Mutations in a minibinder directed at LptA

The target is the lipopolysaccharide export system protein LptA from Oceanospirillaceae.

Target sequence: MKPNNTRLWLAALLSLSLSGTSLALPTDRNQPIHVSADTATIDDNTGITTYSGNVEIAQGTLKINARNVDLHRSESGVNRILATGDVKFEQQAAKDKPVTNAYGERMDYQVNRQEITITGKARVVQQKDTFTGQKIVYNLDKSLVNAFSGEGGQGRVQMVIQPKGAAQ

Starting binder sequence: DEEEEIEETLPPKYVKINGKPVPVLTRAILKNGTLTLSFSPANEDGEPVTDEEYGELEVTQSFMRERADEFLAQQ

In silico complex, binder last:
């Protein structure tokens, strides 16, 4: 019995099973974070670095602009980004996915949950679809937008779309 | 070009399910190839409440797209 050919096929199958698909992870969170600001203050007691003035953050395709940013670190790296003041956000999760742009007065990015909460005149734009509300929760992993009005109907939820072939 | 519009005036009083207001389409305006949808909490009859204080209204993306598709199918 000559098992070499059988071994080679089994090894190829096992290699294909083991090597392939589990490495297709989101690339943005694995990229270095670059921050530019007018000033920065590190608080070693809290693990918070506060950036002020024309703040620009980039991590792969993720870009954030704001007046002020608190960047929170844990032992495993950056776990939260709090941005305030004319906040702008942009990301493209993959080459074949649309760019997502978001705007608001405040943005709370919980990195471990891949969740961004945008408040204060919140607006998200995807493929010319616009979502507005007092608060928007965007899930980066699912590319899902949930919009919320404020109490008393403040910041009413709206969606604006460009339907294909819409009659005039 | 005349836009199509759904607008309703309702008695105030919205309902909650699991402690949350239930969203309903308030207005749909199709103008110059652009569809604008607005949402409000629903009352007991399933109609929008627009002028009453209510808690936070959550509207999911899938709900908004379903309402858009329904509106466009009726054009």
């Amino acid at each position: 019995m000559k098992p070499n050919n059988t071994r080679l096929w089994l090894a190829a199958l096992l290699s294909l099973s083991l090597s392939g698909t589990s490495l297709a992870l989101p690339t943005d969170r694995n990229q270095p974070i670059h921050v530019s600001a007018d000033t920065a203050t590190i608080d070693d007691n809290t693990g918070i670095t506060t950036y002020s003035g024309n703040v620009e953050i980039a991590q792969g395709t993720l870009k954030i602009n704001a007046r002020n940013v608190d960047l929170h670190r844990s032992e495993s790296g950056v776990n939260r980004i709090l941005a305030t003041g004319d906040v702008k956000f942009e990301q493209q999760a993959a080459k074949d996915k649309p760019v997502t742009n978001a705007y608001g007065e405040r943005m709370d990015y919980q990195v471990n949950r891949q969740e961004i909460t945008i408040t204060g005149k919140a607006r998200v734009v995807q493929q010319k679809d616009t979502f507005t509300g007092q608060k928007i929760v965007y899930n980066l992993d699912k590319s899902l937008v949930n919009a919320f009005s404020g109490e008393g109907g403040q910041g009413r939820v709206q969606m604006v779309i460009q339907p294909k072939g819409a009659a005039q | 070009d005349e836009e199509e519009e759904i607008e309703e005036t309702l008695p105030p009083k919205y309902v909650k399910i699991n402690g949350k207001p239930v969203p309903v389409l308030t207005r749909a305006i199709l103008k110059n190839g652009t569809l604008t949808l607005s949402f409000s909490p629903a009352n007991e009859d399933g109609e929008p409440v627009t002028d009453e204080e209510y808690g936070e209204l959550e509207v999911t993306q899938s709900f908004m797209r379903e309402r858009a598709d329904e509106f466009l199918a009726q054009q």

All structures and binding effects described here are computed predictions, not measurements.

Mutant 1. Arg65Tyr replaces a binder helix residue that forms a salt bridge with target Asp129. The predicted effect on binding is strongly unfavorable, so the starting design remains the incumbent, the best design so far. The mutant cannot be placed reliably on the target. Losing the charge pair may be costly in this sequence context, but the cause is uncertain.

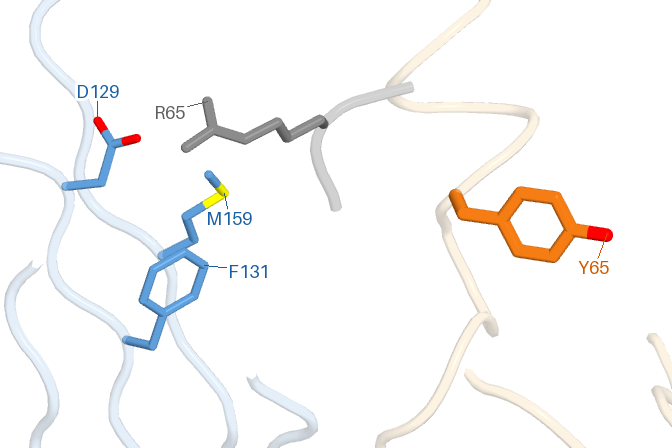
Arg65Tyr overlaid on the incumbent's pose, with the old side chain in gray, the new one in orange and target Asp129, Phe131 and Met159 in blue. These views use one predicted model apiece and draw its polar contacts as dashes; the text follows the consensus of the predictions, so the two can differ.

Mutant 2. Asn32His/Glu58Val alters a loop asparagine with no persistent target contact and a strand glutamate that hydrogen-bonds to target Asn146 and lies against Phe148. Following these mutations, the binder is predicted to bind more weakly. No dependable binding mode emerges. Loss of the glutamate's interactions is a plausible cause, although the two changes cannot be separated.

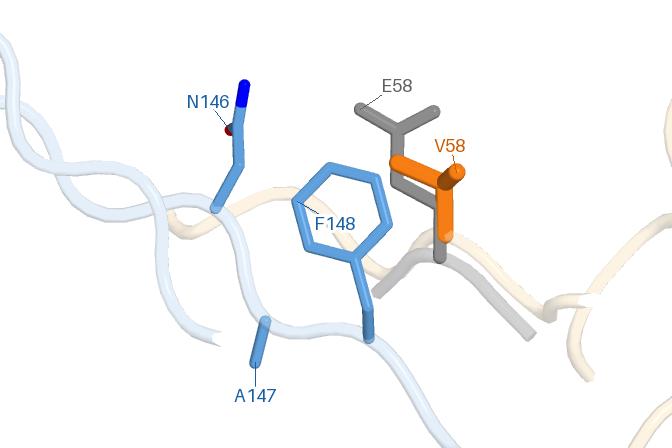
Glu58Val with target Asn146, Ala147 and Phe148.

Mutant 3. Leu57Ser changes a strand residue whose backbone hydrogen-bonds to target Ser149. Built from the incumbent, the mutant is predicted to be neither stronger nor weaker, and it is not retained. Serine preserves the backbone-to-backbone bond but loses the other hydrogen bond to Ser149, suggesting that the strand pairing itself does not require leucine.

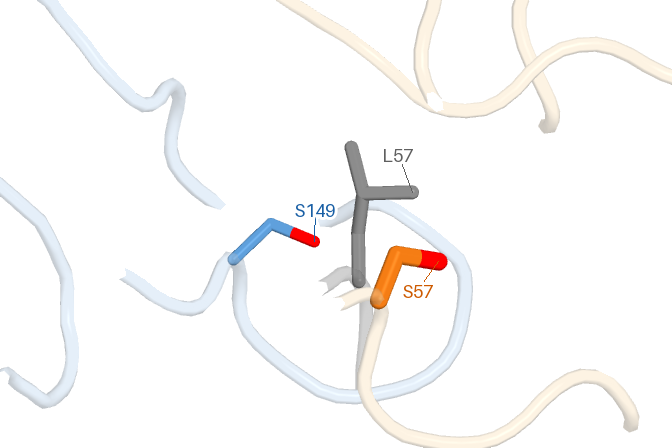
Leu57Ser with target Ser149.

Mutant 4. Phe39His replaces a strand residue that pairs with the backbone of target Val157 and rests against that residue. The binder with this mutation is a comparable predicted hit to the incumbent, which stays in place. Histidine keeps both interactions, and binder Gln61 gains a backbone hydrogen bond to target Asn146. One flat ring can apparently stand in for another here.

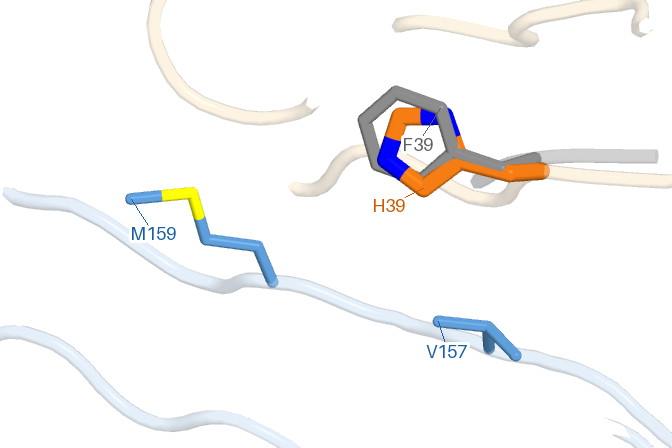
Phe39His with target Val157 and Met159.

Mutant 5. Leu35Met alters a strand residue that pairs with the backbone of target Ile161 and contacts both Ile161 and Pro163. With methionine in place, the target is predicted to be engaged better, and this mutant becomes the incumbent. Met35 keeps both interactions with Ile161, while neither it nor binder Leu72 now packs against target Pro163. The flexible, unbranched side chain may fit this hydrophobic surface more easily, but the contacts alone do not explain the gain.

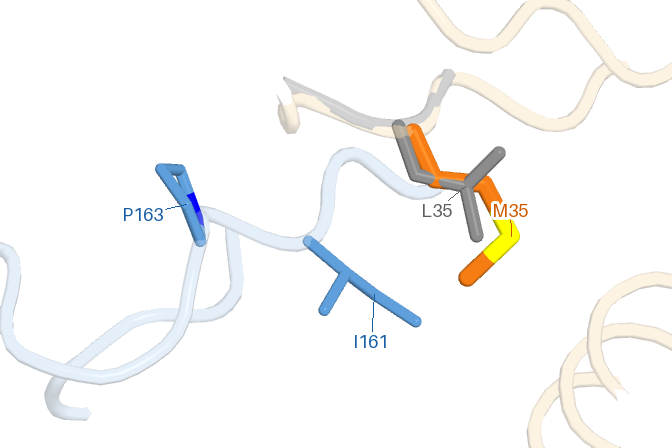
Leu35Met with target Ile161 and Pro163.

Mutant 6. Glu58Gln removes the charge from the strand residue that hydrogen-bonds to target Asn146 and leans on Phe148. Introduced into the incumbent, it is a predicted setback for binding. Glutamine still meets Phe148 but loses the hydrogen bond, and binder Thr60 no longer packs against Asn146. The carboxylate may be the better partner for that target amide in this background.

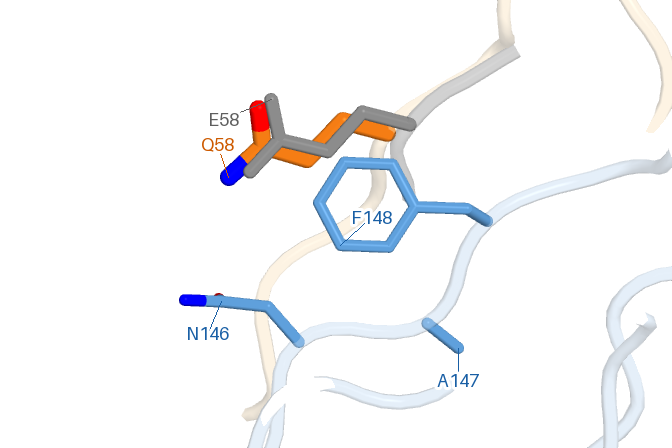
Glu58Gln with target Asn146, Ala147 and Phe148.

Mutant 7. Leu57Phe enlarges the strand residue that is held to target Ser149 through its backbone. The computed effect on binding is unfavorable. Both hydrogen bonds persist, so the contacts offer no explanation. The ring finds no new partner on the target and may simply be harder to accommodate.

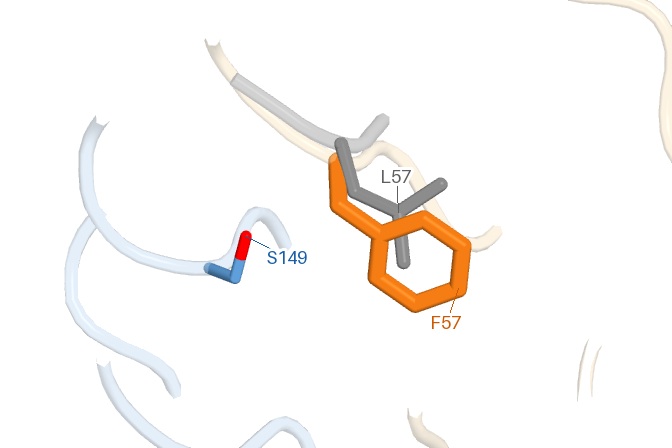
Leu57Phe with target Ser149.

Mutant 8. Gln61Phe replaces a helix residue that sits against target Phe131 and Val145, hydrogen-bonds to the Val145 backbone and bonds through its own backbone to target Asn146. Following this mutation, the binder is predicted to bind far more weakly. The model yields no trustworthy complex. Phenylalanine lacks glutamine's hydrogen-bonding amide, and its ring probably crowds a site where the two backbones approach closely.

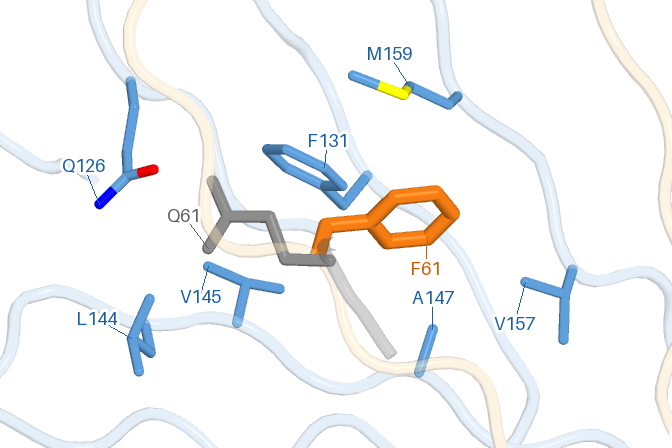
Gln61Phe overlaid on the incumbent's pose, with target Gln126, Phe131, Leu144, Val145, Ala147, Val157 and Met159.

Mutant 9. Leu37Val/Leu57Glu changes two strand residues that pair with the backbones of target Met159 and Ser149, respectively. Built from the incumbent, this mutant is predicted to be much the weaker binder. Its position on the target is unresolved. A shorter side chain at 37 or a third consecutive glutamate at 56–58 could be responsible, but neither change is tested alone.

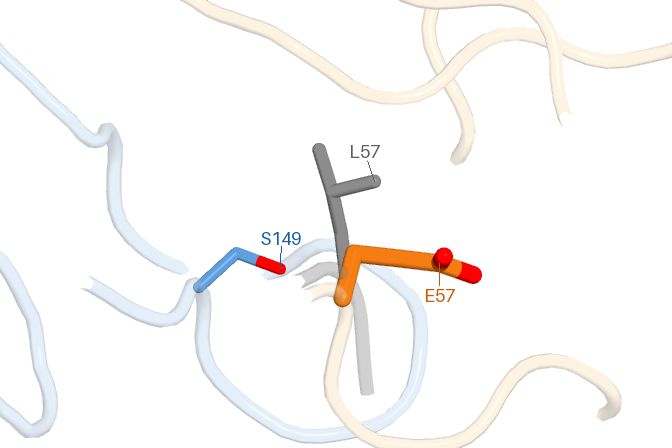
Leu57Glu with target Ser149.

Mutant 10. Glu56His replaces a loop residue that forms a salt bridge with target Lys135 and contacts Phe148. The binder with this mutation is a stronger predicted hit and becomes the incumbent. His56 only grazes target Ser149, Gly150 and Glu151, and binder Glu58 loses its hydrogen bond to target Asn146. However, binder Met35 and Leu37 gain packing against target Pro163 and Met159, respectively, and binder Asp51 forms a salt bridge with target Arg156. The benefit therefore seems indirect, perhaps arising as the interface resettles.

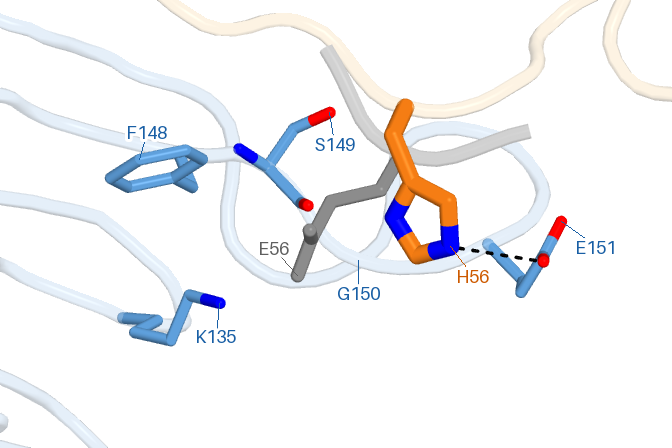
Glu56His with target Lys135, Phe148, Ser149, Gly150 and Glu151.

Mutant 11. Thr60Asn/Arg65Tyr alters a strand threonine in light contact with target Val145 and Asn146, together with the helix arginine that pairs with target Asp129. With both mutations in place, the target is predicted to be engaged better, and both are carried forward. Asn60 remains peripheral, whereas Tyr65 hydrogen-bonds to Asp129 and lies against target Asp129, Phe131, Met159 and Ile161. Binder Met35 and Leu72 lose their packing with target Pro163. Tyrosine plausibly suits a hydrophobic patch with an acidic rim, yet it fares very poorly alone in mutant 1. The difference may reflect Asn60, the previously adopted Met35 and His56, or a combination.

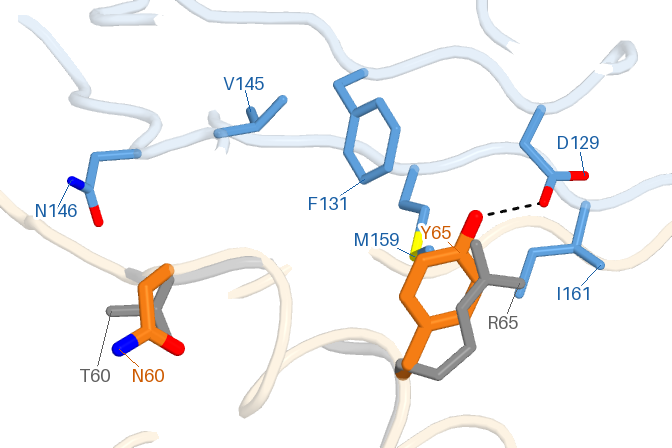
Thr60Asn/Arg65Tyr with target Asp129, Phe131, Val145, Asn146, Met159 and Ile161.

Mutant 12. Val59Leu lengthens a strand residue that pairs with the backbone of target Ala147 and touches Val157. Introduced into this binder, it is a predicted improvement for binding and gives the new incumbent. Leucine has the same partners, so no new contact accounts for the gain. Its longer reach may fill the space beside Val157 more completely.

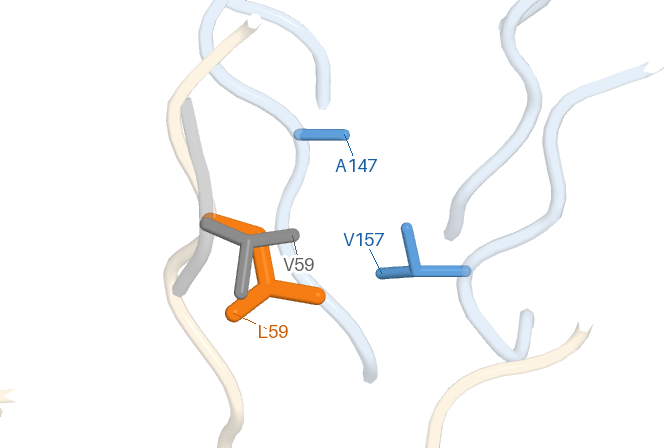
Val59Leu with target Ala147 and Val157.

Mutant 13. Phe39Tyr/Leu57Ala adds a hydroxyl to the ring resting on target Val157 and truncates the residue bonded to target Ser149. The predicted effect on binding is unfavorable. Tyr39 keeps the packing and makes a backbone hydrogen bond with Val157, but Ala57 loses the bonds to Ser149 and merely brushes target Phe148. Binder Asp51 loses its salt bridge with target Arg156, and binder Tyr54 its interactions with target Gly152 and Gly153. The loop preceding position 57 appears to loosen, although neither mutation can be blamed individually.

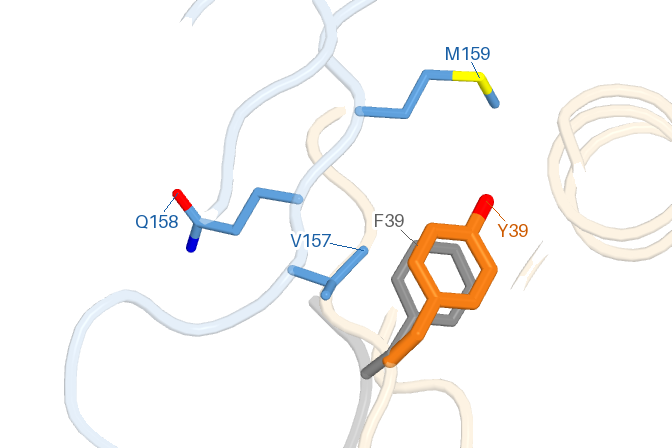
Phe39Tyr with target Val157, Gln158 and Met159.

Mutant 14. Leu57Thr puts a polar, β-branched side chain on the strand residue paired with target Ser149. Following this mutation, the binder is expected to bind more weakly. The bonds to Ser149 survive, but binder Tyr54 loses its backbone hydrogen bond with target Gly152. Threonine may disturb the seating of the adjacent binder loop.

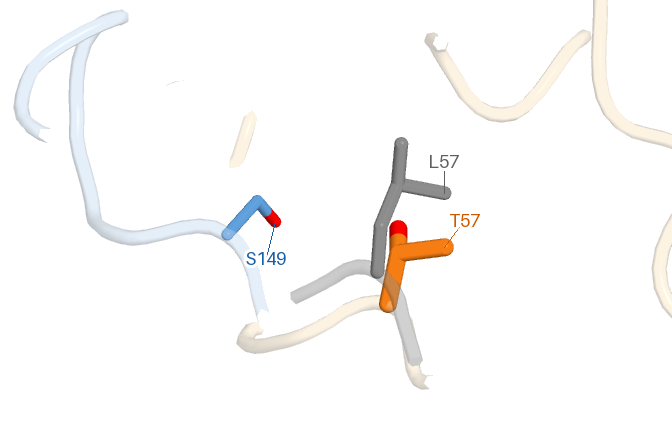
Leu57Thr with target Ser149.

Mutant 15. Leu57Asn places a short amide at the same position, opposite target Ser149. Derived from the incumbent, this mutant is modelled as the weaker binder. Of the bonds to Ser149, only the backbone pairing remains. Binder Tyr54 loses contact with target Arg156, while binder Asp51 gains one with target Gly152. A shift in the loop is a likelier cause than polarity alone, since serine is tolerated in the starting background.

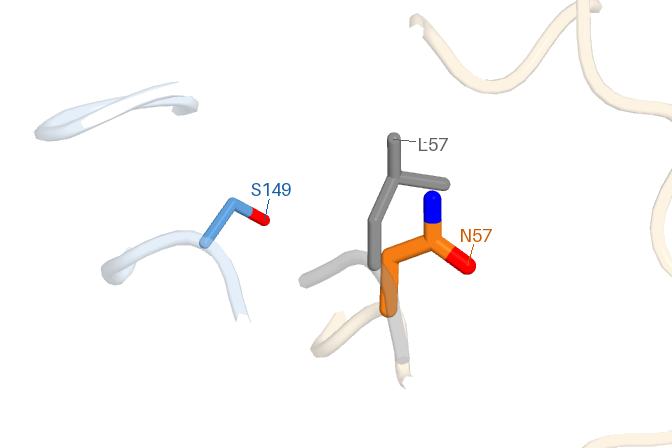
Leu57Asn with target Ser149.

Mutant 16. Phe39Thr removes the aromatic ring that lies against target Val157. The binder with this mutation is a far weaker predicted hit than the incumbent. No well-defined complex is obtained. Together with the tolerance of histidine, this suggests that the position needs a ring's broad surface, either to cover Val157 or to support the binder's own fold.

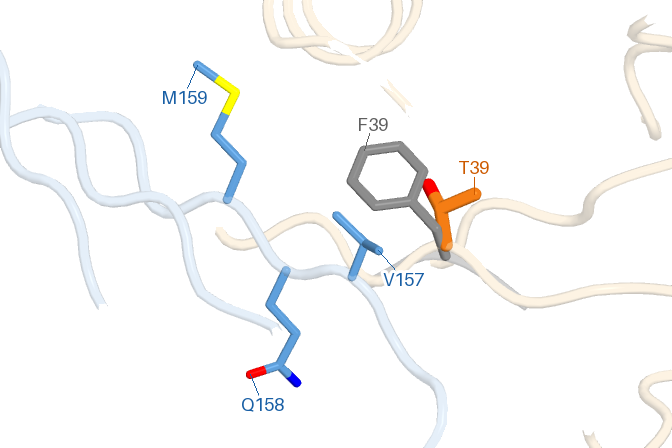
Phe39Thr with target Val157, Gln158 and Met159.

Mutant 17. Gly33Asn adds a side chain to a loop residue that only skims target Ile161, Gln162, Pro163, Ala166 and Ala167. With it in place, the target is predicted to be engaged about as well as by the incumbent, and the mutation is not retained. Asn33 hydrogen-bonds to the backbones of target Lys164 and Gly165 and rests against Lys164, while binder Leu30 gains contact with target Pro163. These additions may count for little because the target's C-terminal tail is probably mobile.

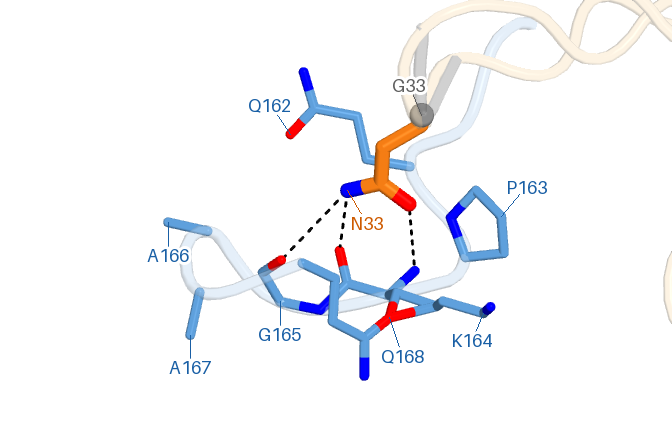
Gly33Asn with target Gln162, Pro163, Lys164, Gly165, Ala166, Ala167 and Gln168.

The best design overall is mutant 12, which carries Leu35Met/Glu56His/Val59Leu/Thr60Asn/Arg65Tyr. It is predicted to bind far better than the starting design, and its interface is modelled with confidence.

Final binder sequence: DEEEEIEETLPPKYVKINGKPVPVLTRAILKNGTMTLSFSPANEDGEPVTDEEYGHLELNQSFMYERADEFLAQQ

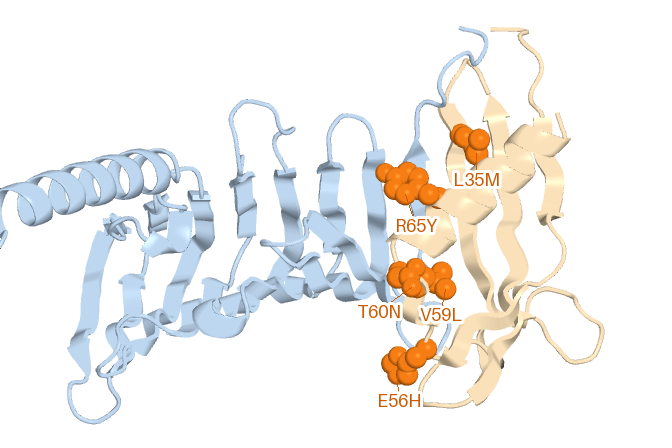
The final complex, with the target in pale blue, the binder in pale orange and the side chains that differ from the start as orange spheres.

The predictions favor a binder that pairs backbones with two target strands, through binder positions 35 and 37 at target Ile161 and Met159, and positions 57, 59 and 61 at target Ser149, Ala147 and Val145. Over the target's hydrophobic surface, they favor methionine at 35, leucine at 59 and a ring at 39, where histidine is comparable to phenylalanine. Side chains that combine packing with hydrogen bonding suit the region around target Phe131: glutamine at 61 and tyrosine at 65, the latter supported only alongside Met35, His56 and Asn60. Histidine is preferred to glutamate at 56 despite the lost salt bridge, and glutamate is preferred to glutamine at 58.

The predictions argue against phenylalanine at binder position 61 and threonine at 39. Leu57 is best left alone, since serine brings no gain and phenylalanine, threonine and asparagine each weaken modelled binding. Extra contacts from position 33 to the target's tail offer no predicted advantage.